# Nanobody variants against a bacterial DUF3303 domain-containing protein

A loop proline, with its rigid nonpolar ring, is the landmark of this site on a bacterial DUF3303 domain-containing protein. Its glycine-rich loop follows the end of a helix, and neighboring strand residues complete the surface offered to the binder, a nanobody (VHH). All structures and binding outcomes described here come from computational prediction rather than measurement.

Target sequence: MKVMVVWKTVPGKYKTALEQFLKTGGPLPAGAKTLGRWHVPGSILGWHLIEAKDLTAVAQHAAEWADVLEMEIYPVIEDAEAGAAAKKVYGK

Starting nanobody: EVQLLESGGGLVQPGGSLRLSCAASGFTEEIAWEYWVRQAPGKGPEWVSTINRFDGAIYYADSVKGRFTISRDNSKNTLYLQMNSLRAEDTAVYYCAKIARDEDGAQNEYRGQGTLVTVSS

Co-folded model of the target and the binder:
């Protein structure tokens, strides 16, 4: 499954969060893989696309960063999956 | 197949030195981060040092600054950690780790099996 994490720095934790990312690359626990990461200029907010076998690895990642990042976690699908779902409803 | 092989661990007296090596093979992806992590008995993992390949910046944990030096030999595809002035609190299993990116921007994380460093009189 894929999830999009919308993250932003906790007020007052910008430098701490940025340094942790620059030092570590933001690795994920076993069972999850980064498919992409995007920052607004200045890195105060961004998007992290994760592919995971289950949500446990995403929850662990969120807990590891909870002191410095606020995260919104959205399940996402891509064009092929969206099209397949629509076909089941509207296609014949 | 990607492999990371750590070596150079062992038993050393306080104040001594060791040089850890991490030989890499099988990478077809662009390496973006290279780093060492250690895990002392009964403790969680502790980040030690990083080479950030985006700008070549090198970082150290405060606990090892001035004593440890991270380096790389591109011709041997090997990452090193020179550890000087070793202390008992440096006793741990040391892991070499790398984060690589493919052409689509996806990341793959690789970690070796670790090498034990014991600092004891």
């Amino acid at each position: 499954m894929k999830v999009m994490v919308v993250w932003k720095t906790v007020p007052g934790k910008y430098k701490t969060a940025l340094e942790q990312f620059l030092k570590t690359g933001g690795p994920l626990p076993a069972g999850a893989k980064t498919l992409g990461r995007w920052h607004v200029p200045g890195s105060i907010l961004g998007w992290h696309l994760i592919e995971a076998k289950d949500l446990t690895a995403v929850a662990q990642h969120a807990a590891e960063w909870a002191d410095v990042l606020e995260m919104e976690i959205y399940p996402v699908i891509e064009d092929a999956e969206a099209g397949a779902a629509a076909k089941k409803v509207y296609g014949k | 197949e990607v492999q990371l092989l750590e070596s150079g661990g062992g038993l050393v007296q306080p104040g001594g030195s060791l040089r850890l090596s991490c030989a890499a093979s099988g990478f077809t992806e662009e390496i973006a981060w290279e780093y060492w992590v250690r895990q002392a008995p009964g403790k969680g993992p502790e980040w030690v040092s990083t080479i950030n390949r985006f700008d070549g910046a090198i970082y150290y944990a405060d606990s090892v600054k001035g004593r440890f030096t991270i380096s790389r030999d591109n011709s041997k595809n090997t990452l090193y950690l020179q550890m000087n002035s070793l202390r008992a609190e440096d006793t741990a299993v040391y892991y070499c780790a790398k984060i690589a990116r493919d052409e689509d921007g996806a990341q793959n994380e690789y970690r070796g099996q670790g090498t034990l460093v014991t600092v004891s009189s």

Numbering is sequential along each chain, not by an antibody scheme. Mutations are always in the nanobody, and each candidate is compared with the parent, the best design up to that point.

(1) T50Y/Y59Q is predicted to destabilize the complex severely. In the parent, both CDR2 residues rest against target K23 in the helix, and T50 hydrogen-bonds to its backbone. The candidate cannot be placed reliably. Tyrosine may be too bulky at 50, but its effect cannot be separated from removing the ring at 59.

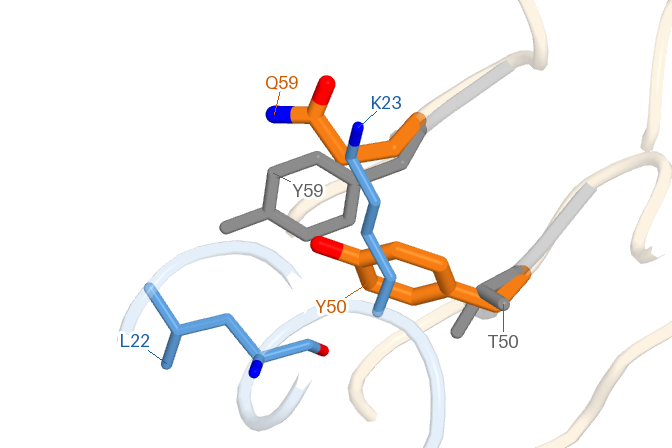
T50Y/Y59Q laid onto the parent's pose near target L22 and K23, with old side chains gray, new ones orange and target residues blue. Each close-up shows one of several predicted models, with close polar atoms joined by dashes; the text follows the consensus of the predictions, so the two can differ.

(2) D104E/E109F, in CDR3, gives a predicted gain and becomes the parent. F109 keeps the contact with target P27 but loses glutamate's hydrogen bond to the target L28 backbone, while position 104 gives up a marginal contact with target L35. Elsewhere, binder Y35 gains packing and a backbone hydrogen bond at target T24, and binder N108 loses its bond to target K33. An aromatic ring plausibly suits the proline, though neither mutation is tested alone.

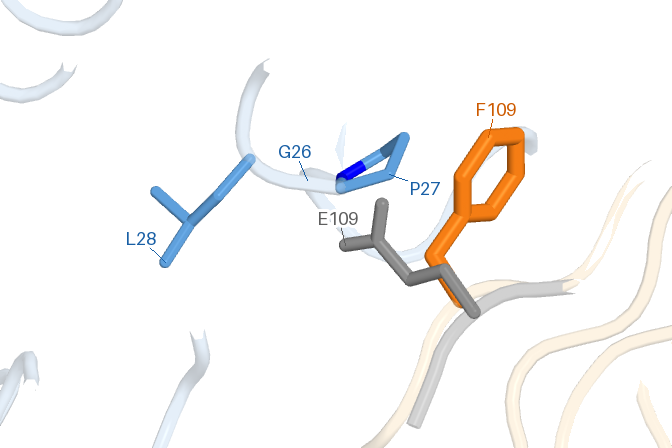
E109F beside target G26, P27 and L28.

(3) With I99Y/Q107T, the modelled interaction gets much weaker. In the parent's CDR3, I99 covers target G25 and P27, while Q107 lies along target T34, joined backbone to backbone. No dependable pose emerges. Tyrosine could crowd the loop, and the shorter, branched threonine could fit the strand less well.

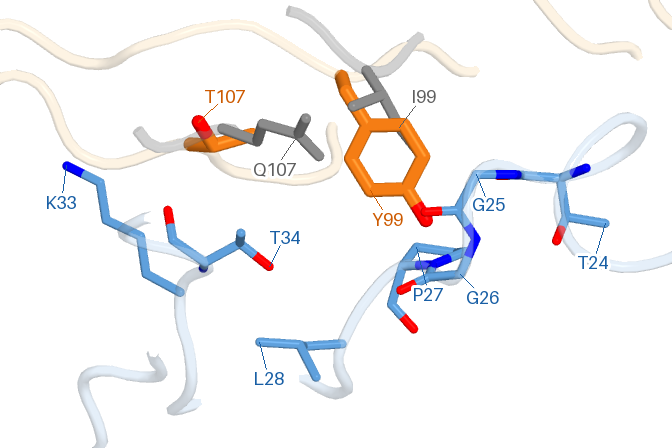
I99Y/Q107T overlaid on the parent's pose, with target G25, P27, K33 and T34.

(4) F54L is expected to be a stronger binder and is carried forward. Neither phenylalanine nor leucine at this CDR2 position makes a lasting contact with the target, so the contacts do not explain the result.

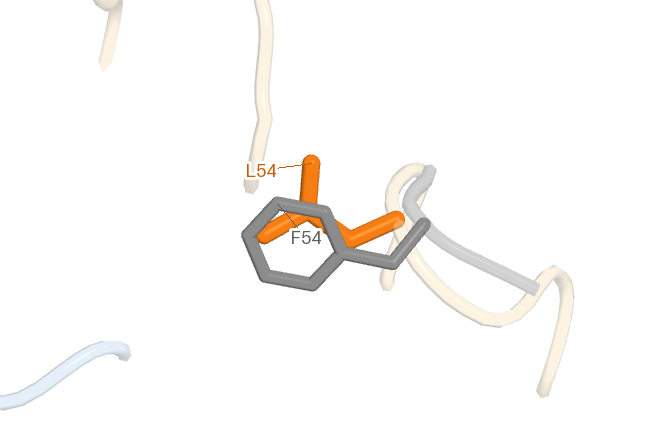
F54L, with no target residue near enough to draw.

(5) Y35Q/T50D brings a large predicted loss. In the parent, Y35 of CDR1 and T50 hydrogen-bond to the backbone of target T24 and K23, respectively, and lie against those residues. The candidate's placement is uncertain. Aspartate may sit poorly near the carbonyl oxygens of a helix end, and glutamine may not replace the ring's packing.

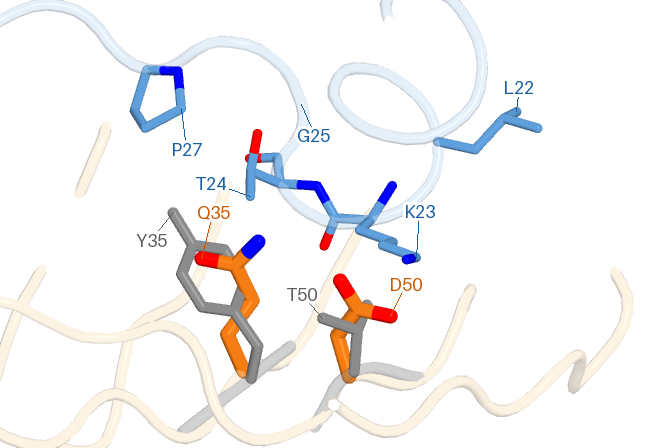
Y35Q/T50D on the parent's pose, near target K23, T24 and G25.

(6) Q107W/N108R is predicted to impair binding greatly, and yields no trustworthy pose. The parent's Q107 pairs with the strand at target T34, whereas N108 only grazes target K33. Tryptophan's bulk might disturb that pairing, or arginine might be repelled by target K33 and R37.

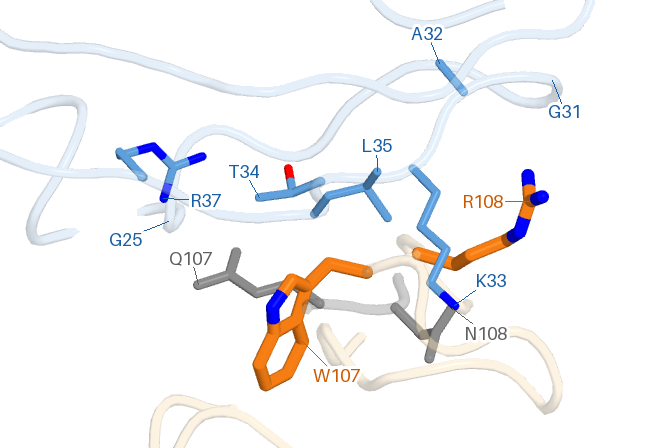
Q107W/N108R superimposed on the parent's pose, beside target K33, T34 and R37.

(7) Y59K/N108S is expected to be a much weaker binder. The parent's Y59 spreads over target L22 and K23, while N108 is peripheral. No reliable new contacts are available, but a lysine placed beside target K23 could introduce repulsion while offering less packing surface.

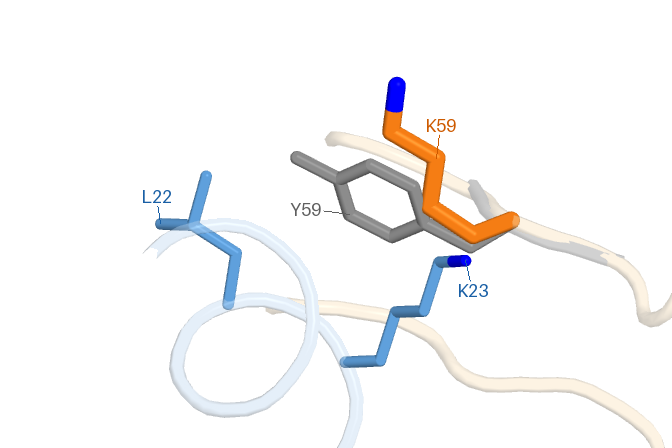
Y59K on the parent's pose, next to target L22 and K23.

(8) For W33V/D55S, the predicted loss is large, with no well-defined pose. The parent's W33, in CDR1, nestles against target F21, T24 and G25 and hydrogen-bonds to the target L22 backbone. D55, in CDR2, merely brushes that leucine. Valine lacks both tryptophan's broad face and its ring NH, making it the likelier cause.

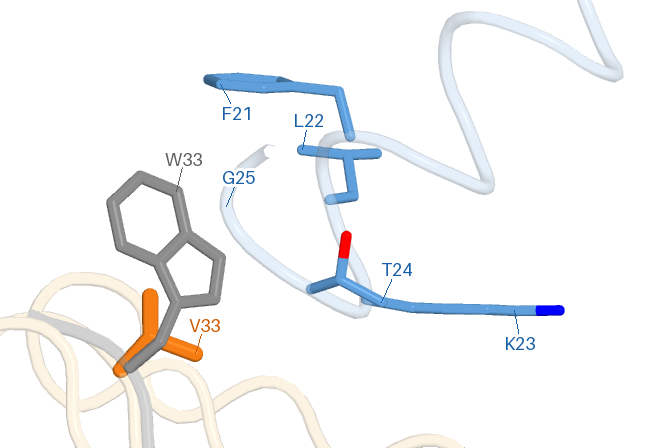
W33V laid onto the parent's pose, with target F21 through G25.

(9) W33Y alone is predicted to destabilize the complex sharply. The parent's contacts across target F21, L22, T24 and G25 give way to an unresolved placement. Aromatic character therefore seems insufficient: the helix end probably needs the larger indole ring, the position of its hydrogen-bond donor, or both.

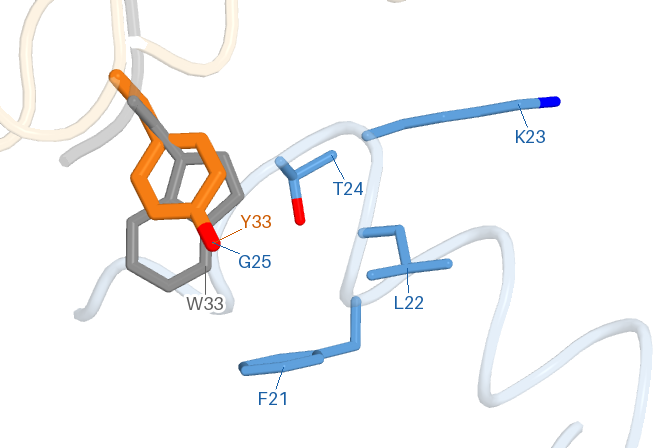
W33Y with target F21, L22, T24 and G25.

(10) W33P/Y59F makes the modelled interaction far weaker, and the pose is again undetermined. Proline removes the indole from the helix end and constrains the CDR1 backbone, whereas phenylalanine retains a ring that could still meet target L22 and K23. Given candidate 9, losing tryptophan is probably explanation enough.

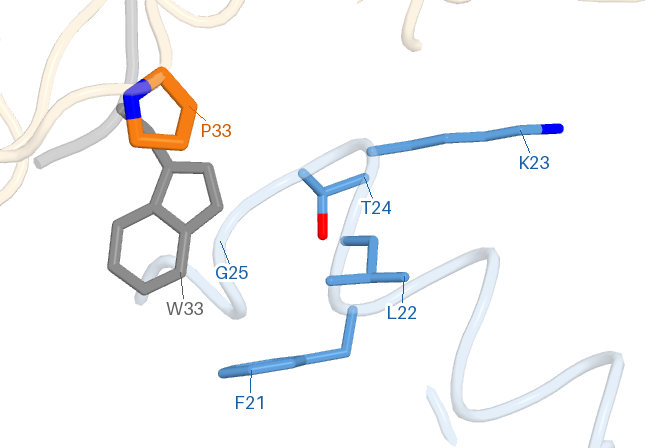
W33P beside target F21 through G25.

(11) E29Y/F109Q is predicted to impair binding. CDR1 position 29 has no persistent target contact in either form. Q109 still meets target P27, but binder Y35 loses its hold on target T24. New salt bridges from binder D102 and E104 to target K33, and packing there by binder A106, apparently do not compensate. As in candidate 2, phenylalanine at 109 goes with an engaged Y35, suggesting that the two cooperate.

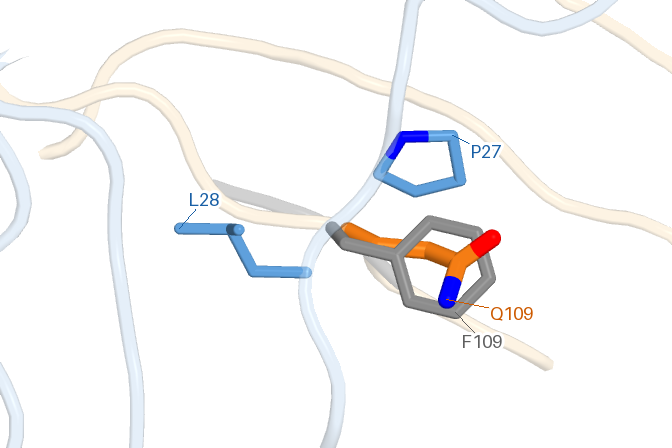
F109Q near target P27 and L28.

(12) Y35K/Y59R is expected to be a weaker binder. K35 preserves the packing and backbone hydrogen bond at target T24, and R59 stays against target L22 and K23 while adding a salt bridge to target E19. Binder Q107 gains a hydrogen bond to target R37, but the binder's framework W47 loses contact with target T24. A flexible lysine may support this patch less well than tyrosine, although the contacts give no clear answer.

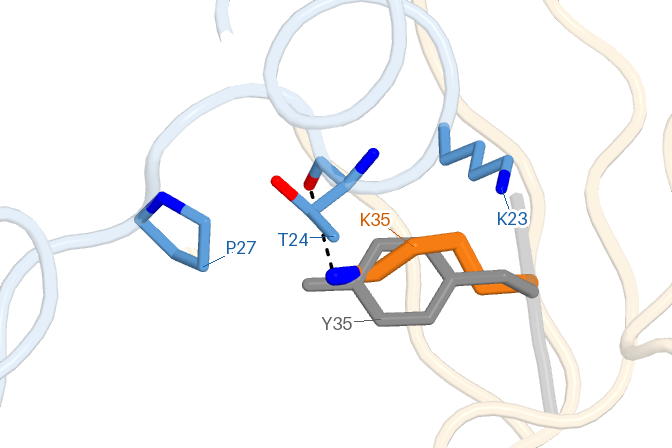
Y35K with target K23, T24 and P27.

(13) I99D/F109K produces a steep predicted loss and no credible pose. In the parent, both side chains lie on target P27, and I99 also covers target G25. Charged replacements would be costly to bury against this largely nonpolar loop, which may account for the outcome.

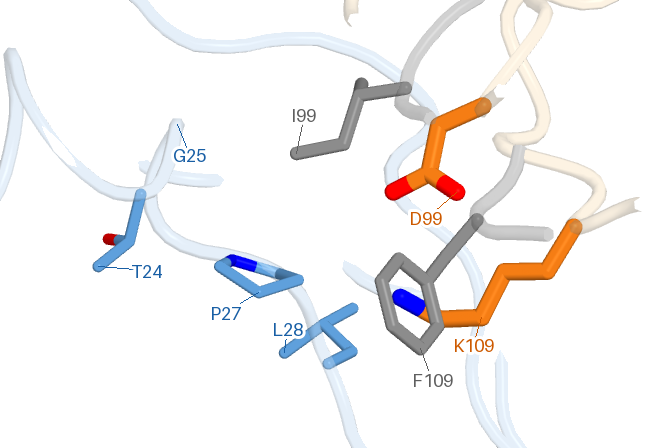
I99D/F109K beside target G25, P27 and L28.

(14) Y59E/G105E is predicted to destabilize the complex markedly. The parent's Y59 contacts target L22 and K23, and G105 in CDR3 skims target L35 and G36. The candidate cannot be positioned with confidence, despite positive target residues near both sites. Glutamate may cover target L22 poorly, or position 105 may need glycine's small size and flexibility.

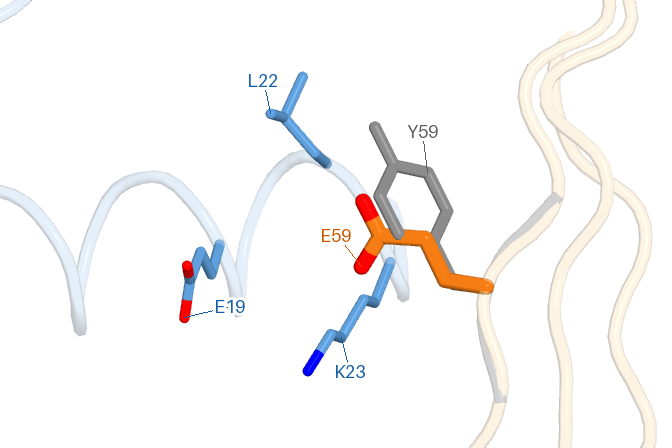
Y59E overlaid on the parent's pose, with target E19, L22 and K23.

(15) Y59R/N108S is predicted to improve binding and becomes the parent. R59 keeps the contact with target L22 but leaves target K23, and S108 remains at the fringe of target K33. Binder W33 adds a hydrogen bond to the target F21 backbone, and binder Q107 adds one to target R37. Candidate 7 differs only by lysine at 59, so positive charge alone is not the reason; arginine's longer reach and flat end may fit better. The contribution of N108S is not isolated.

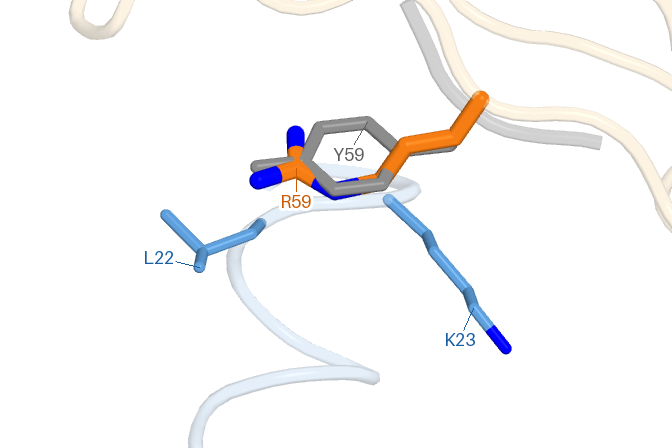
Y59R next to target L22 and K23.

(16) With Y35F, the modelled interaction gets weaker, and the parent is retained. The ring still lies against target T24, but the hydrogen bond to that residue's backbone disappears. Since only the hydroxyl is removed, that bond very likely contributes.

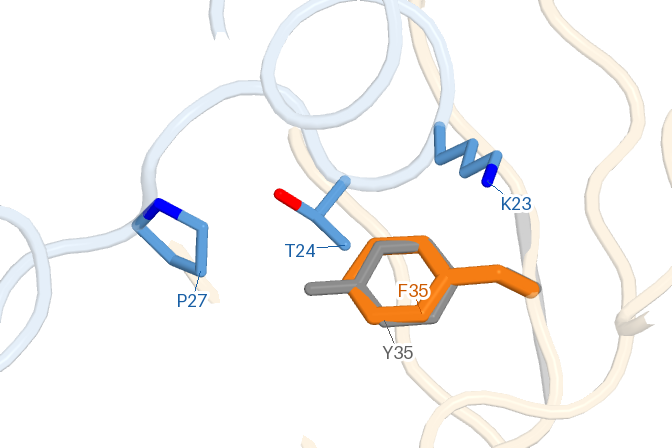
Y35F near target K23, T24 and P27.

Candidate 15 is the best design overall, carrying F54L/Y59R/D104E/N108S/E109F. It is expected to be a much stronger binder than the starting nanobody, and its interface is modelled with moderate confidence.

Final nanobody: EVQLLESGGGLVQPGGSLRLSCAASGFTEEIAWEYWVRQAPGKGPEWVSTINRLDGAIRYADSVKGRFTISRDNSKNTLYLQMNSLRAEDTAVYYCAKIARDEEGAQSFYRGQGTLVTVSS

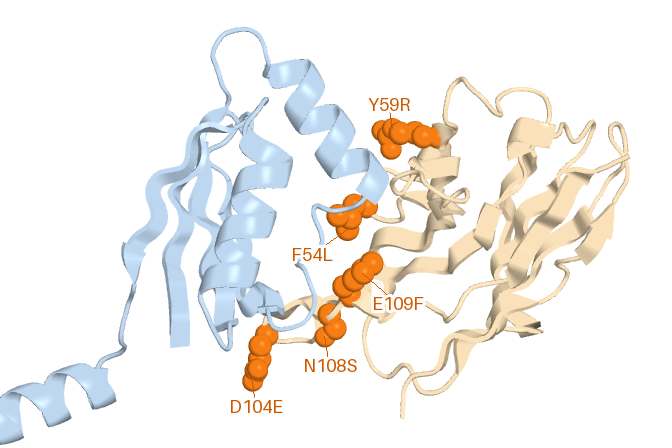
The whole final complex, with the target pale blue, the nanobody pale orange and side chains that differ from the start as orange spheres.

The predictions favor a binder that hydrogen-bonds to the backbone at the target's helix end, F21 to T24, and surrounds it with close packing. On the nanobody, this means tryptophan at 33 and tyrosine at 35, both supported by single mutations, along with a small threonine at 50 and the untested W47 and N52. Binder position 59 covers target L22 with tyrosine or, better, arginine accompanied by S108. The target loop at G25 and P27 appears to prefer nonpolar partners, binder I99 and F109, while binder Q107 and A106 meet the strand at target T34 and L35. Leucine is favored over phenylalanine at binder position 54, for no evident contact reason.

The predictions disfavor replacing the binder's W33 or removing its Y35 hydroxyl. Less certainly, because the evidence comes from paired mutations, they also argue against bulky or acidic residues at 50 and 99, polar or charged ones at 109, lysine, glutamine or glutamate at 59, and threonine or tryptophan at 107.